Interviewer: The surface this nanobody covers is a helical face and the neighbouring loops of a ClbS/DfsB family four-helix bundle protein from Chloroflexota.

The target is: MMAVPIAKVVLLDNIQTGYKQFETMLAPLSEEQMITPNVNGAWSIKDNIAHLTSWQSYVLRQLQGVMTGKEPPEFLPGLSTEDEENEHFYQENKDRPLSEVLAAFRVSYQRVLASVQSMSEETLNAPFPWEEGRIVWTLIAGNTYGHYQEHGNIIERWLA

The starting nanobody is: QWQLVESGGGLVQAGGSLRLSCTASGFTVRTYTMAWYRQTAGNEREWVAFINFAGNTHYAKSVKGRFTISRDNAKNTVYLQMNSLKPEDTAVYYCATEGLGGSRGAFVPYWGQGTPVTVSS

Structure prediction before any mutation:
Amino acid sequence: MMAVPIAKVVLLDNIQTGYKQFETMLAPLSEEQMITPNVNGAWSIKDNIAHLTSWQSYVLRQLQGVMTGKEPPEFLPGLSTEDEENEHFYQENKDRPLSEVLAAFRVSYQRVLASVQSMSEETLNAPFPWEEGRIVWTLIAGNTYGHYQEHGNIIERWLA
Amino acid sequence: QWQLVESGGGLVQAGGSLRLSCTASGFTVRTYTMAWYRQTAGNEREWVAFINFAGNTHYAKSVKGRFTISRDNAKNTVYLQMNSLKPEDTAVYYCATEGLGGSRGAFVPYWGQGTPVTVSS
């Protein structure tokens, strides 16, 4: 059975609530805590945030394709696994200053939220035109509040 | 392996009440958005109620004011309290969640077996 409809108001609430909970977790942390490596594998908290941002940017790319009716170009040509894609994002961002990583995260979140707000409930509940069987809202949900929760749990376990 | 098991369905007269239960195993209900859906014969499943990981609740217009979704984290169980039942509430009720498992971080659905509710006029 394919994914069934979500209410747009629920999707928006979950994105905003998930983001707020993640930001609340970050708020008391020092810069030293956020750049310390080996939270999960080699990654710092900053690296986890850059990872979230990278996948939100992927979502925005896919949503732009839905809104224009044009399939986006191949994502990261030459990489064949999600582990390779994640490693690419890590290497791309590992030397960026924390302030830039945090700002990019906030901006990409705001853009995802704005995109969802502009889309009809019907479009959110439809499959992507170029990818049979993948429903638009499920990609958004997983790469927003699903990801915030997954990585938030990783960070919290390390801080404990 | 994630599992959802619904119970509490049955036959009830219009104006009556039922409480549906959904007990989860393999994951904690506090961590995910939990939902009730329902399905009448020949139709697609429609959402009824959601409770998210922050405790925020949402209801379909047709049930708002009559149905209440809640959860008991200690029992890892989600409830749907259905009051002032009407014949049009007759359906199979499904507990559902979504979790990571799809390509590129997409969510995939997880469903219970369903529990039938019949509201007689």
């Amino acid at each position: 059975m394919m994914a069934v409809p979500i209410a747009k108001v629920v999707l928006l609430d979950n994105i905003q609530t998930g983001y707020k909970q993640f930001e609340t977790m970050l708020a008391p942390l020092s810069e030293e805590q956020m750049i310390t490596p080996n939270v999960n594998g080699a990654w710092s908290i900053k690296d986890n945030i850059a990872h979230l941002t990278s996948w939100q940017s992927y979502v925005l790319r896919q949503l732009q394709g839905v809104m224009t009716g044009k399939e986006p170009p191949e994502f990261l040509p030459g990489l064949s696994t999600e582990d390779e894609e994640n490693e690419h994002f890590y290497q791309e961002n590992k030397d960026r200053p924390l302030s830039e990583v945090l700002a990019a995260f906030r901006v990409s979140y705001q853009r995802v939220l704005a995109s969802v707000q502009s889309m009809s409930e019907e479009t959110l509940n439809a499959p992507f035109p170029w990818e049979e069987g993948r429903i638009v809202w499920t990609l958004i949900a997983g790469n927003t509040y699903g990801h915030y929760q997954e990585h938030g749990n990783i960070i919290e376990r390390w801080l404990a | 392996q994630w599992q959802l098991v619904e119970s509490g369905g049955g036959l009830v007269q219009a104006g009556g009440s039922l409480r549906l239960s959904c007990t989860a195993s393999g994951f904690t209900v506090r961590t995910y958005t939990m939902a009730w859906y329902r399905q009448t014969a020949g139709n697609e499943r429609e959402w009824v109620a959601f409770i998210n990981f922050a405790g925020n609740t949402h209801y379909a217009k047709s049930v708002k004011g009559r149905f209440t979704i809640s959860r008991d984290n200690a029992k890892n169980t989600v409830y749907l309290q259905m009051n002032s039942l009407k014949p049009e509430d007759t359906a199979v009720y499904y507990c559902a969640t979504e979790g990571l498992g799809g390509s590129r971080g997409a969510f995939v659905p997880y469903w219970g077996q369903g529990t039938p509710v019949t509201v007689s006029s």

How should we read the mutants?

Designer: Every structure and binding effect here is computed rather than measured. Each mutant is compared with the reference, the best design so far. Substitutions are in the binder, and numbering is sequential along each chain.

Interviewer: What does T33N do in CDR1?

Designer: It is predicted to destabilize the complex greatly. Thr33 hydrogen-bonds to target Asn14, whereas asparagine only grazes target Asn14 and Tyr145. Binder Phe50 also loses target Ile6. Both side chains are polar, so threonine's geometry probably matters.

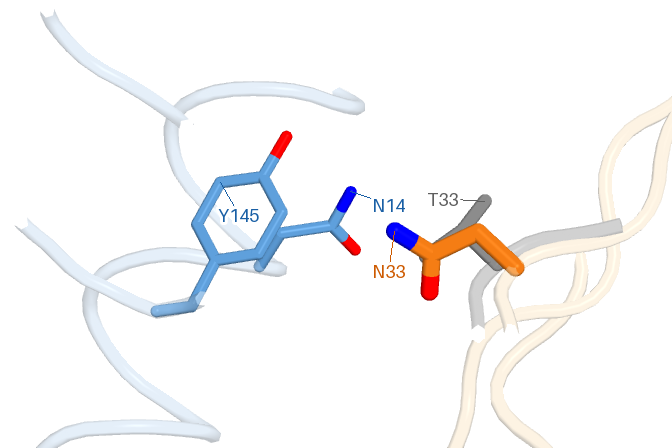
T33N, with the old side chain gray, the new one orange, and target Asn14 and Tyr145 blue. These views use one predicted model apiece and draw its polar contacts as dashes; the text goes by what most predictions agree on, which may be fewer bonds.

Interviewer: And P109Y, in CDR3?

Designer: Predicted binding is weaker. Proline skims target Met1 and Ala3, while tyrosine rests against target Val4 and Trp137. That added packing does not explain the decline.

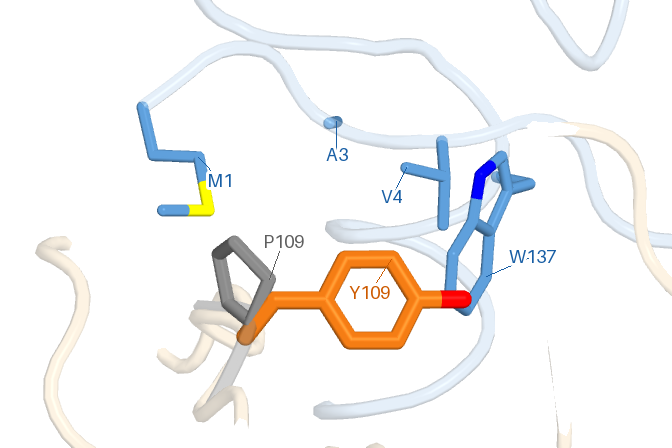
P109Y beside target Met1, Ala3, Val4 and Trp137.

Interviewer: What about R104I in the same loop?

Designer: It is a much poorer predicted binder. Arg104 lies against target Trp55 and Tyr58, hydrogen-bonds to that tyrosine and forms a salt bridge with target Glu85. Its backbone bonds to target Glu82 and Asn143. Isoleucine keeps only the Trp55 and Asn143 contacts, and nearby binder Leu100 loses its packing. A short, branched side chain may seat the loop badly.

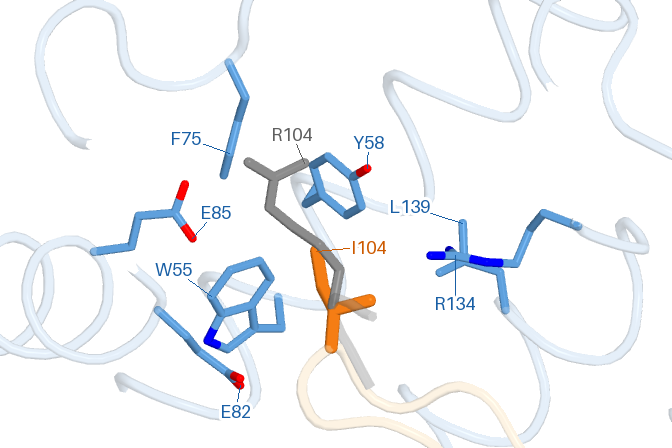
R104I among target residues including Trp55, Tyr58, Glu82 and Glu85.

Interviewer: How does R104Y fare?

Designer: Predicted binding is about the same, so arginine stays. Tyrosine packs against target Trp55, Tyr58 and Arg134 and preserves the backbone bonds, although binder Ser103 lets go of Arg134. The salt bridge appears dispensable when a ring fills this site.

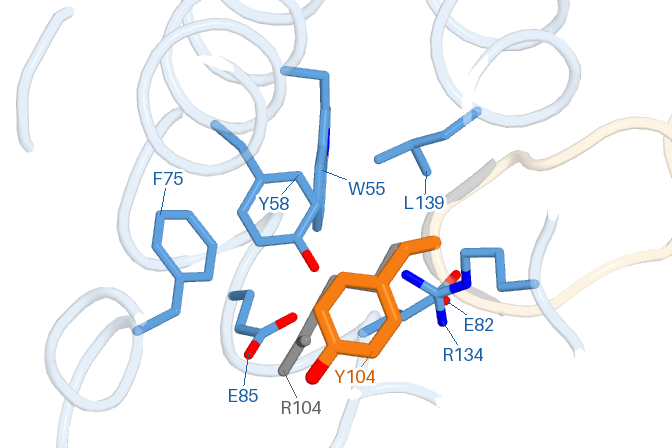
R104Y with target residues including Trp55, Tyr58 and Arg134.

Interviewer: What happens with F53Y in CDR2?

Designer: It is predicted to impair binding severely. Phe53 nestles among target Asn14, Thr17, Gly18, Gln21, Tyr145 and Gln149. Tyrosine hydrogen-bonds to the backbone of Asn14 and Gly18 but gives up packing on Asn14 and Gln149. The new bonds may not repay the cost of burying a hydroxyl in a snug site.

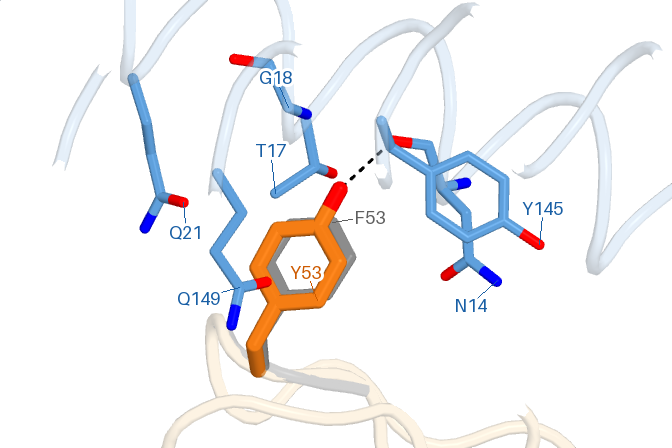
F53Y with target residues including Asn14, Gly18 and Gln149.

Interviewer: And F53N?

Designer: Predicted binding is far weaker. The ring is gone, and the modelled placement is too uncertain to describe new contacts. Together with tyrosine, this suggests the site prefers a wholly nonpolar ring.

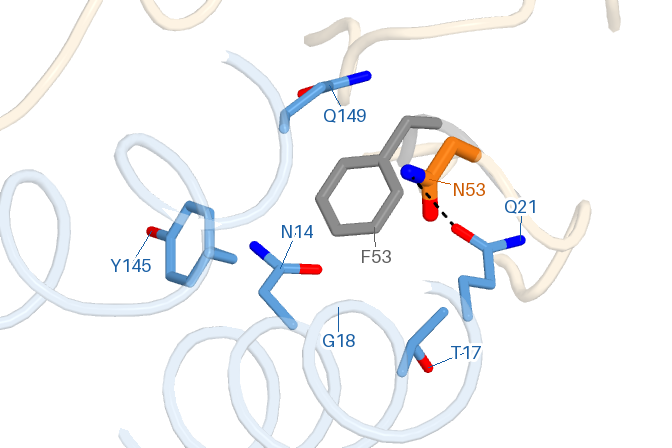
F53N with target residues including Thr17, Gln21 and Tyr145.

Interviewer: What does P109M do?

Designer: It leaves predicted binding essentially unchanged, and proline stays. Methionine trades glancing contact with target Met1 and Ala3 for packing on target Trp137, while binder Glu98 engages target Tyr145. As with tyrosine here, more contact brings no gain.

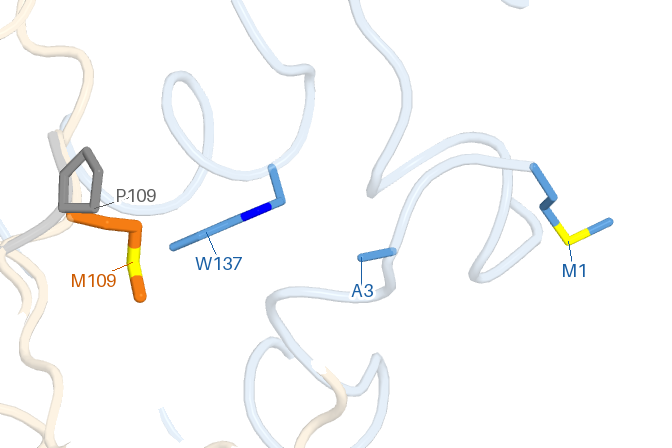
P109M near target Met1, Ala3 and Trp137.

Interviewer: How about Y32N in CDR1?

Designer: It is predicted to improve binding, and this mutant becomes the reference. Neither tyrosine nor asparagine touches the target consistently, so the contacts offer no explanation.

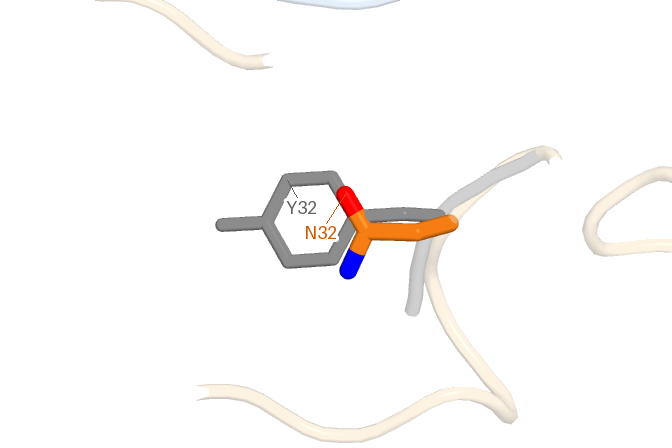
Y32N, with no target residue close enough to be drawn.

Interviewer: What comes of L100W in CDR3?

Designer: This mutant is a poorer predicted binder. Leucine sits against target Gly142, His147 and Glu150, and tryptophan exchanges Gly142 for target Gly146. Binder Pro109 gains target Val4, but the backbone of binder Thr31 loses its hydrogen bond to target Gln149. The larger ring may shift the neighbouring loop.

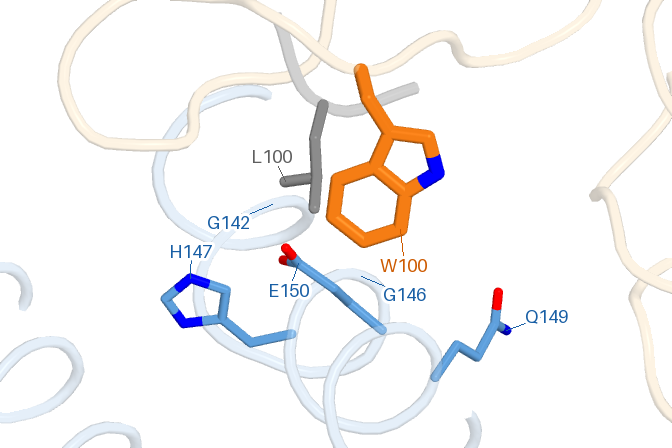
L100W beside target Gly142, Gly146, His147, Gln149 and Glu150.

Interviewer: And S103R, further along CDR3?

Designer: Predicted binding hardly moves, so serine stays. Its hydrogen bonds to target Arg134 give way to a salt bridge with target Glu131. The new positive charge also lies near Arg134, so gains and costs may cancel.

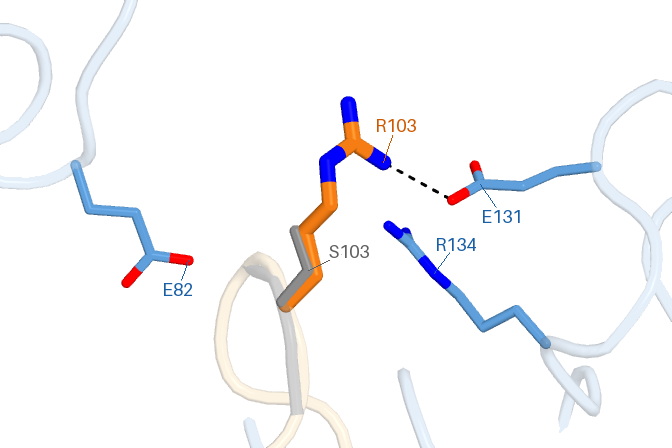
S103R with target Glu82, Glu131 and Arg134.

Interviewer: What does E98F do in that loop?

Designer: It is predicted to stabilize the complex, and it joins Y32N in the reference. Both side chains contact target Val4 and Trp137, but those hydrophobic partners probably suit a phenyl ring better than a carboxylate. Elsewhere, binder Leu100 gains target Gly146, binder Pro109 replaces binder Tyr37 against Val4, and binder Phe53 loses target Gln149.

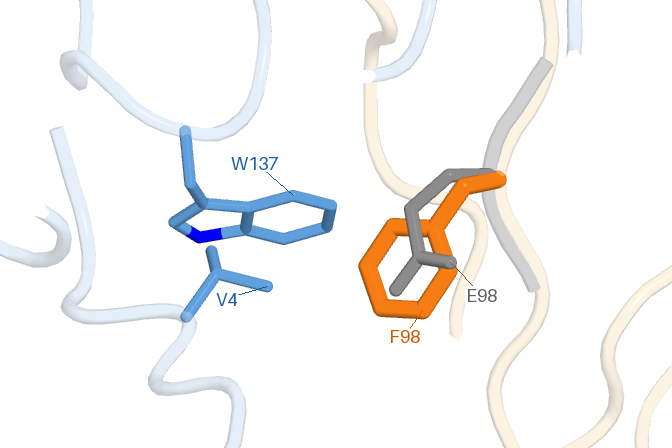
E98F beside target Val4 and Trp137.

Interviewer: How does G105N fare, also in CDR3?

Designer: It is predicted to impair binding. Glycine lightly brushes target Glu82, Thr138, Gly142 and Asn143. Asparagine hydrogen-bonds to Glu82, but binder Ser103 shifts its contacts and binder Leu100 comes away from target Gly142 and Glu150. Making room for a side chain may distort the loop.

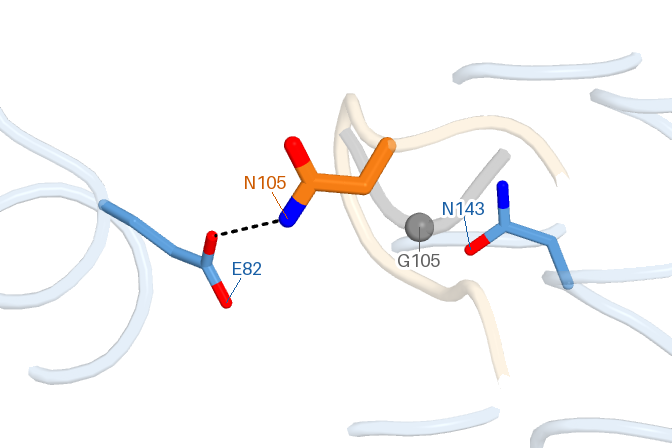
G105N near target Glu82 and Asn143.

Interviewer: What about S103R with binder Phe98 present?

Designer: Predicted binding again holds level, and serine is kept. Arginine now pairs with target Glu132 in place of serine's hydrogen bonds to target Arg134, apparently an even trade.

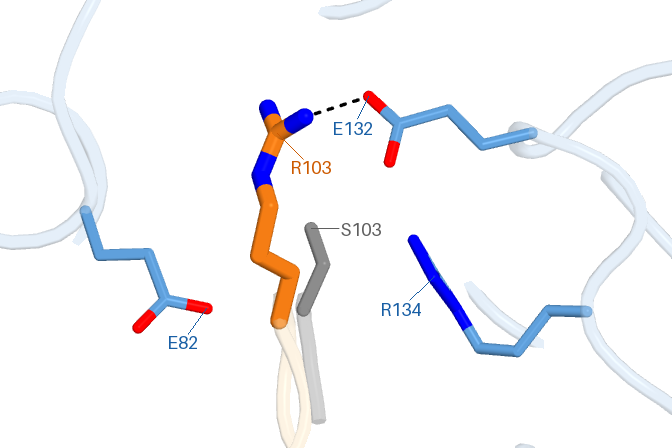
S103R with target Glu82, Glu132 and Arg134.

Interviewer: And G105T?

Designer: Predicted binding is weaker. Of glycine's light contacts, threonine retains only target Glu82. Binder Ala106 leaves target Leu139, and binder Phe107 gains target Trp137 but loses its backbone bond to target Thr138. Both substitutions here suggest that the loop relies on glycine's small size or flexibility.

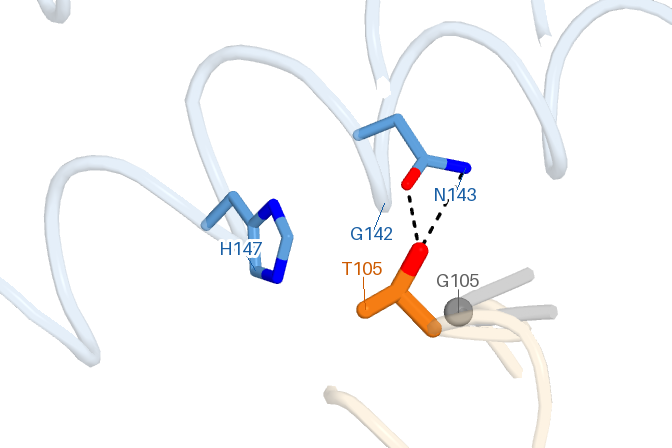
G105T near target Gly142, Asn143 and His147.

Interviewer: What does the nearby F107L do?

Designer: It is a comparable predicted binder, so phenylalanine stays. Leucine preserves the backbone bond to target Thr138 and the packing against target Ala141, Gly142 and Tyr145, though it no longer packs on target Thr138 or Gly146. A smaller hydrophobic side chain seems sufficient.

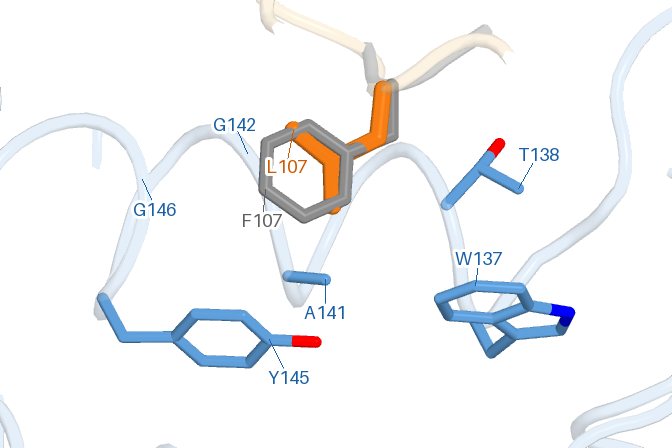
F107L with target residues including Thr138, Ala141, Gly142 and Tyr145.

Interviewer: How about R104H?

Designer: Predicted binding is much the same, and arginine remains. Histidine lacks the salt bridge to target Glu85 but keeps the packing on target Trp55 and Tyr58, the Tyr58 hydrogen bond and the backbone bonds. Arginine, tyrosine and histidine all reach Tyr58 and hold the backbone bond to target Glu82, which may be what separates them from isoleucine.

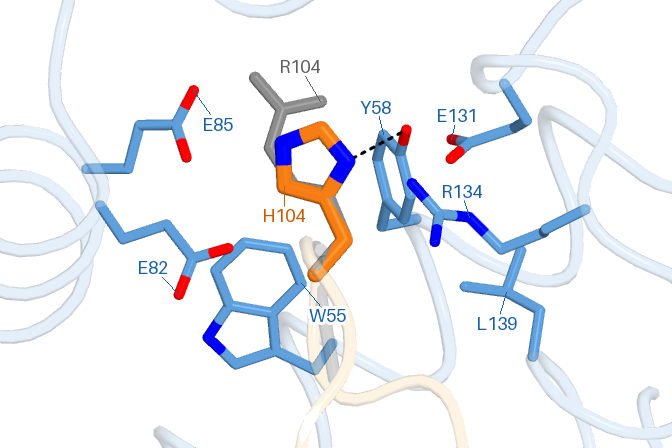
R104H among target residues including Trp55, Tyr58, Glu82 and Glu85.

Interviewer: Which design is best overall?

Designer: Y32N/E98F, a far better predicted binder than the start, with a confidently modelled interface.

Its sequence is: QWQLVESGGGLVQAGGSLRLSCTASGFTVRTNTMAWYRQTAGNEREWVAFINFAGNTHYAKSVKGRFTISRDNAKNTVYLQMNSLKPEDTAVYYCATFGLGGSRGAFVPYWGQGTPVTVSS

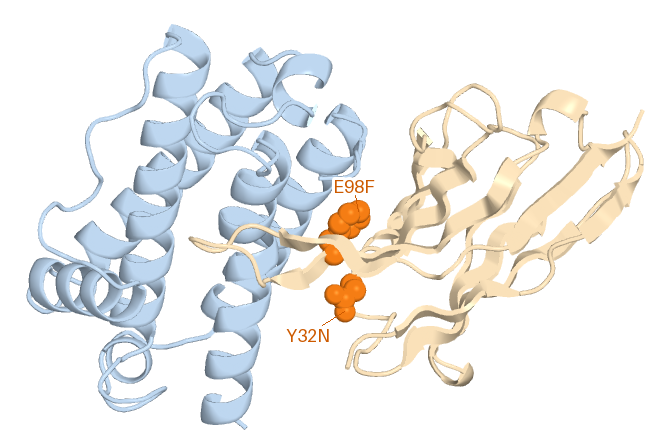
The whole complex, with the target pale blue, the binder pale orange and the Y32N/E98F side chains as orange spheres.

Interviewer: What does this target want from a binder?

Designer: The predictions favor nonpolar rings at binder position 53, against target Gly18 and Tyr145, and at 98, against target Val4 and Trp137. They favor binder Thr33 bonding to target Asn14, beside the untested bonds from binder Asn52, Asn56 and His58 to target Asp13. Asparagine is preferred to tyrosine at binder position 32, for unclear reasons.

In CDR3, they favor arginine, tyrosine or histidine at 104, against target Trp55 and Tyr58, with leucine at 100, glycine at 105, and phenylalanine or leucine at 107. They argue against asparagine at 33, polar groups at 53, tryptophan at 100, isoleucine at 104, asparagine or threonine at 105, and tyrosine at 109.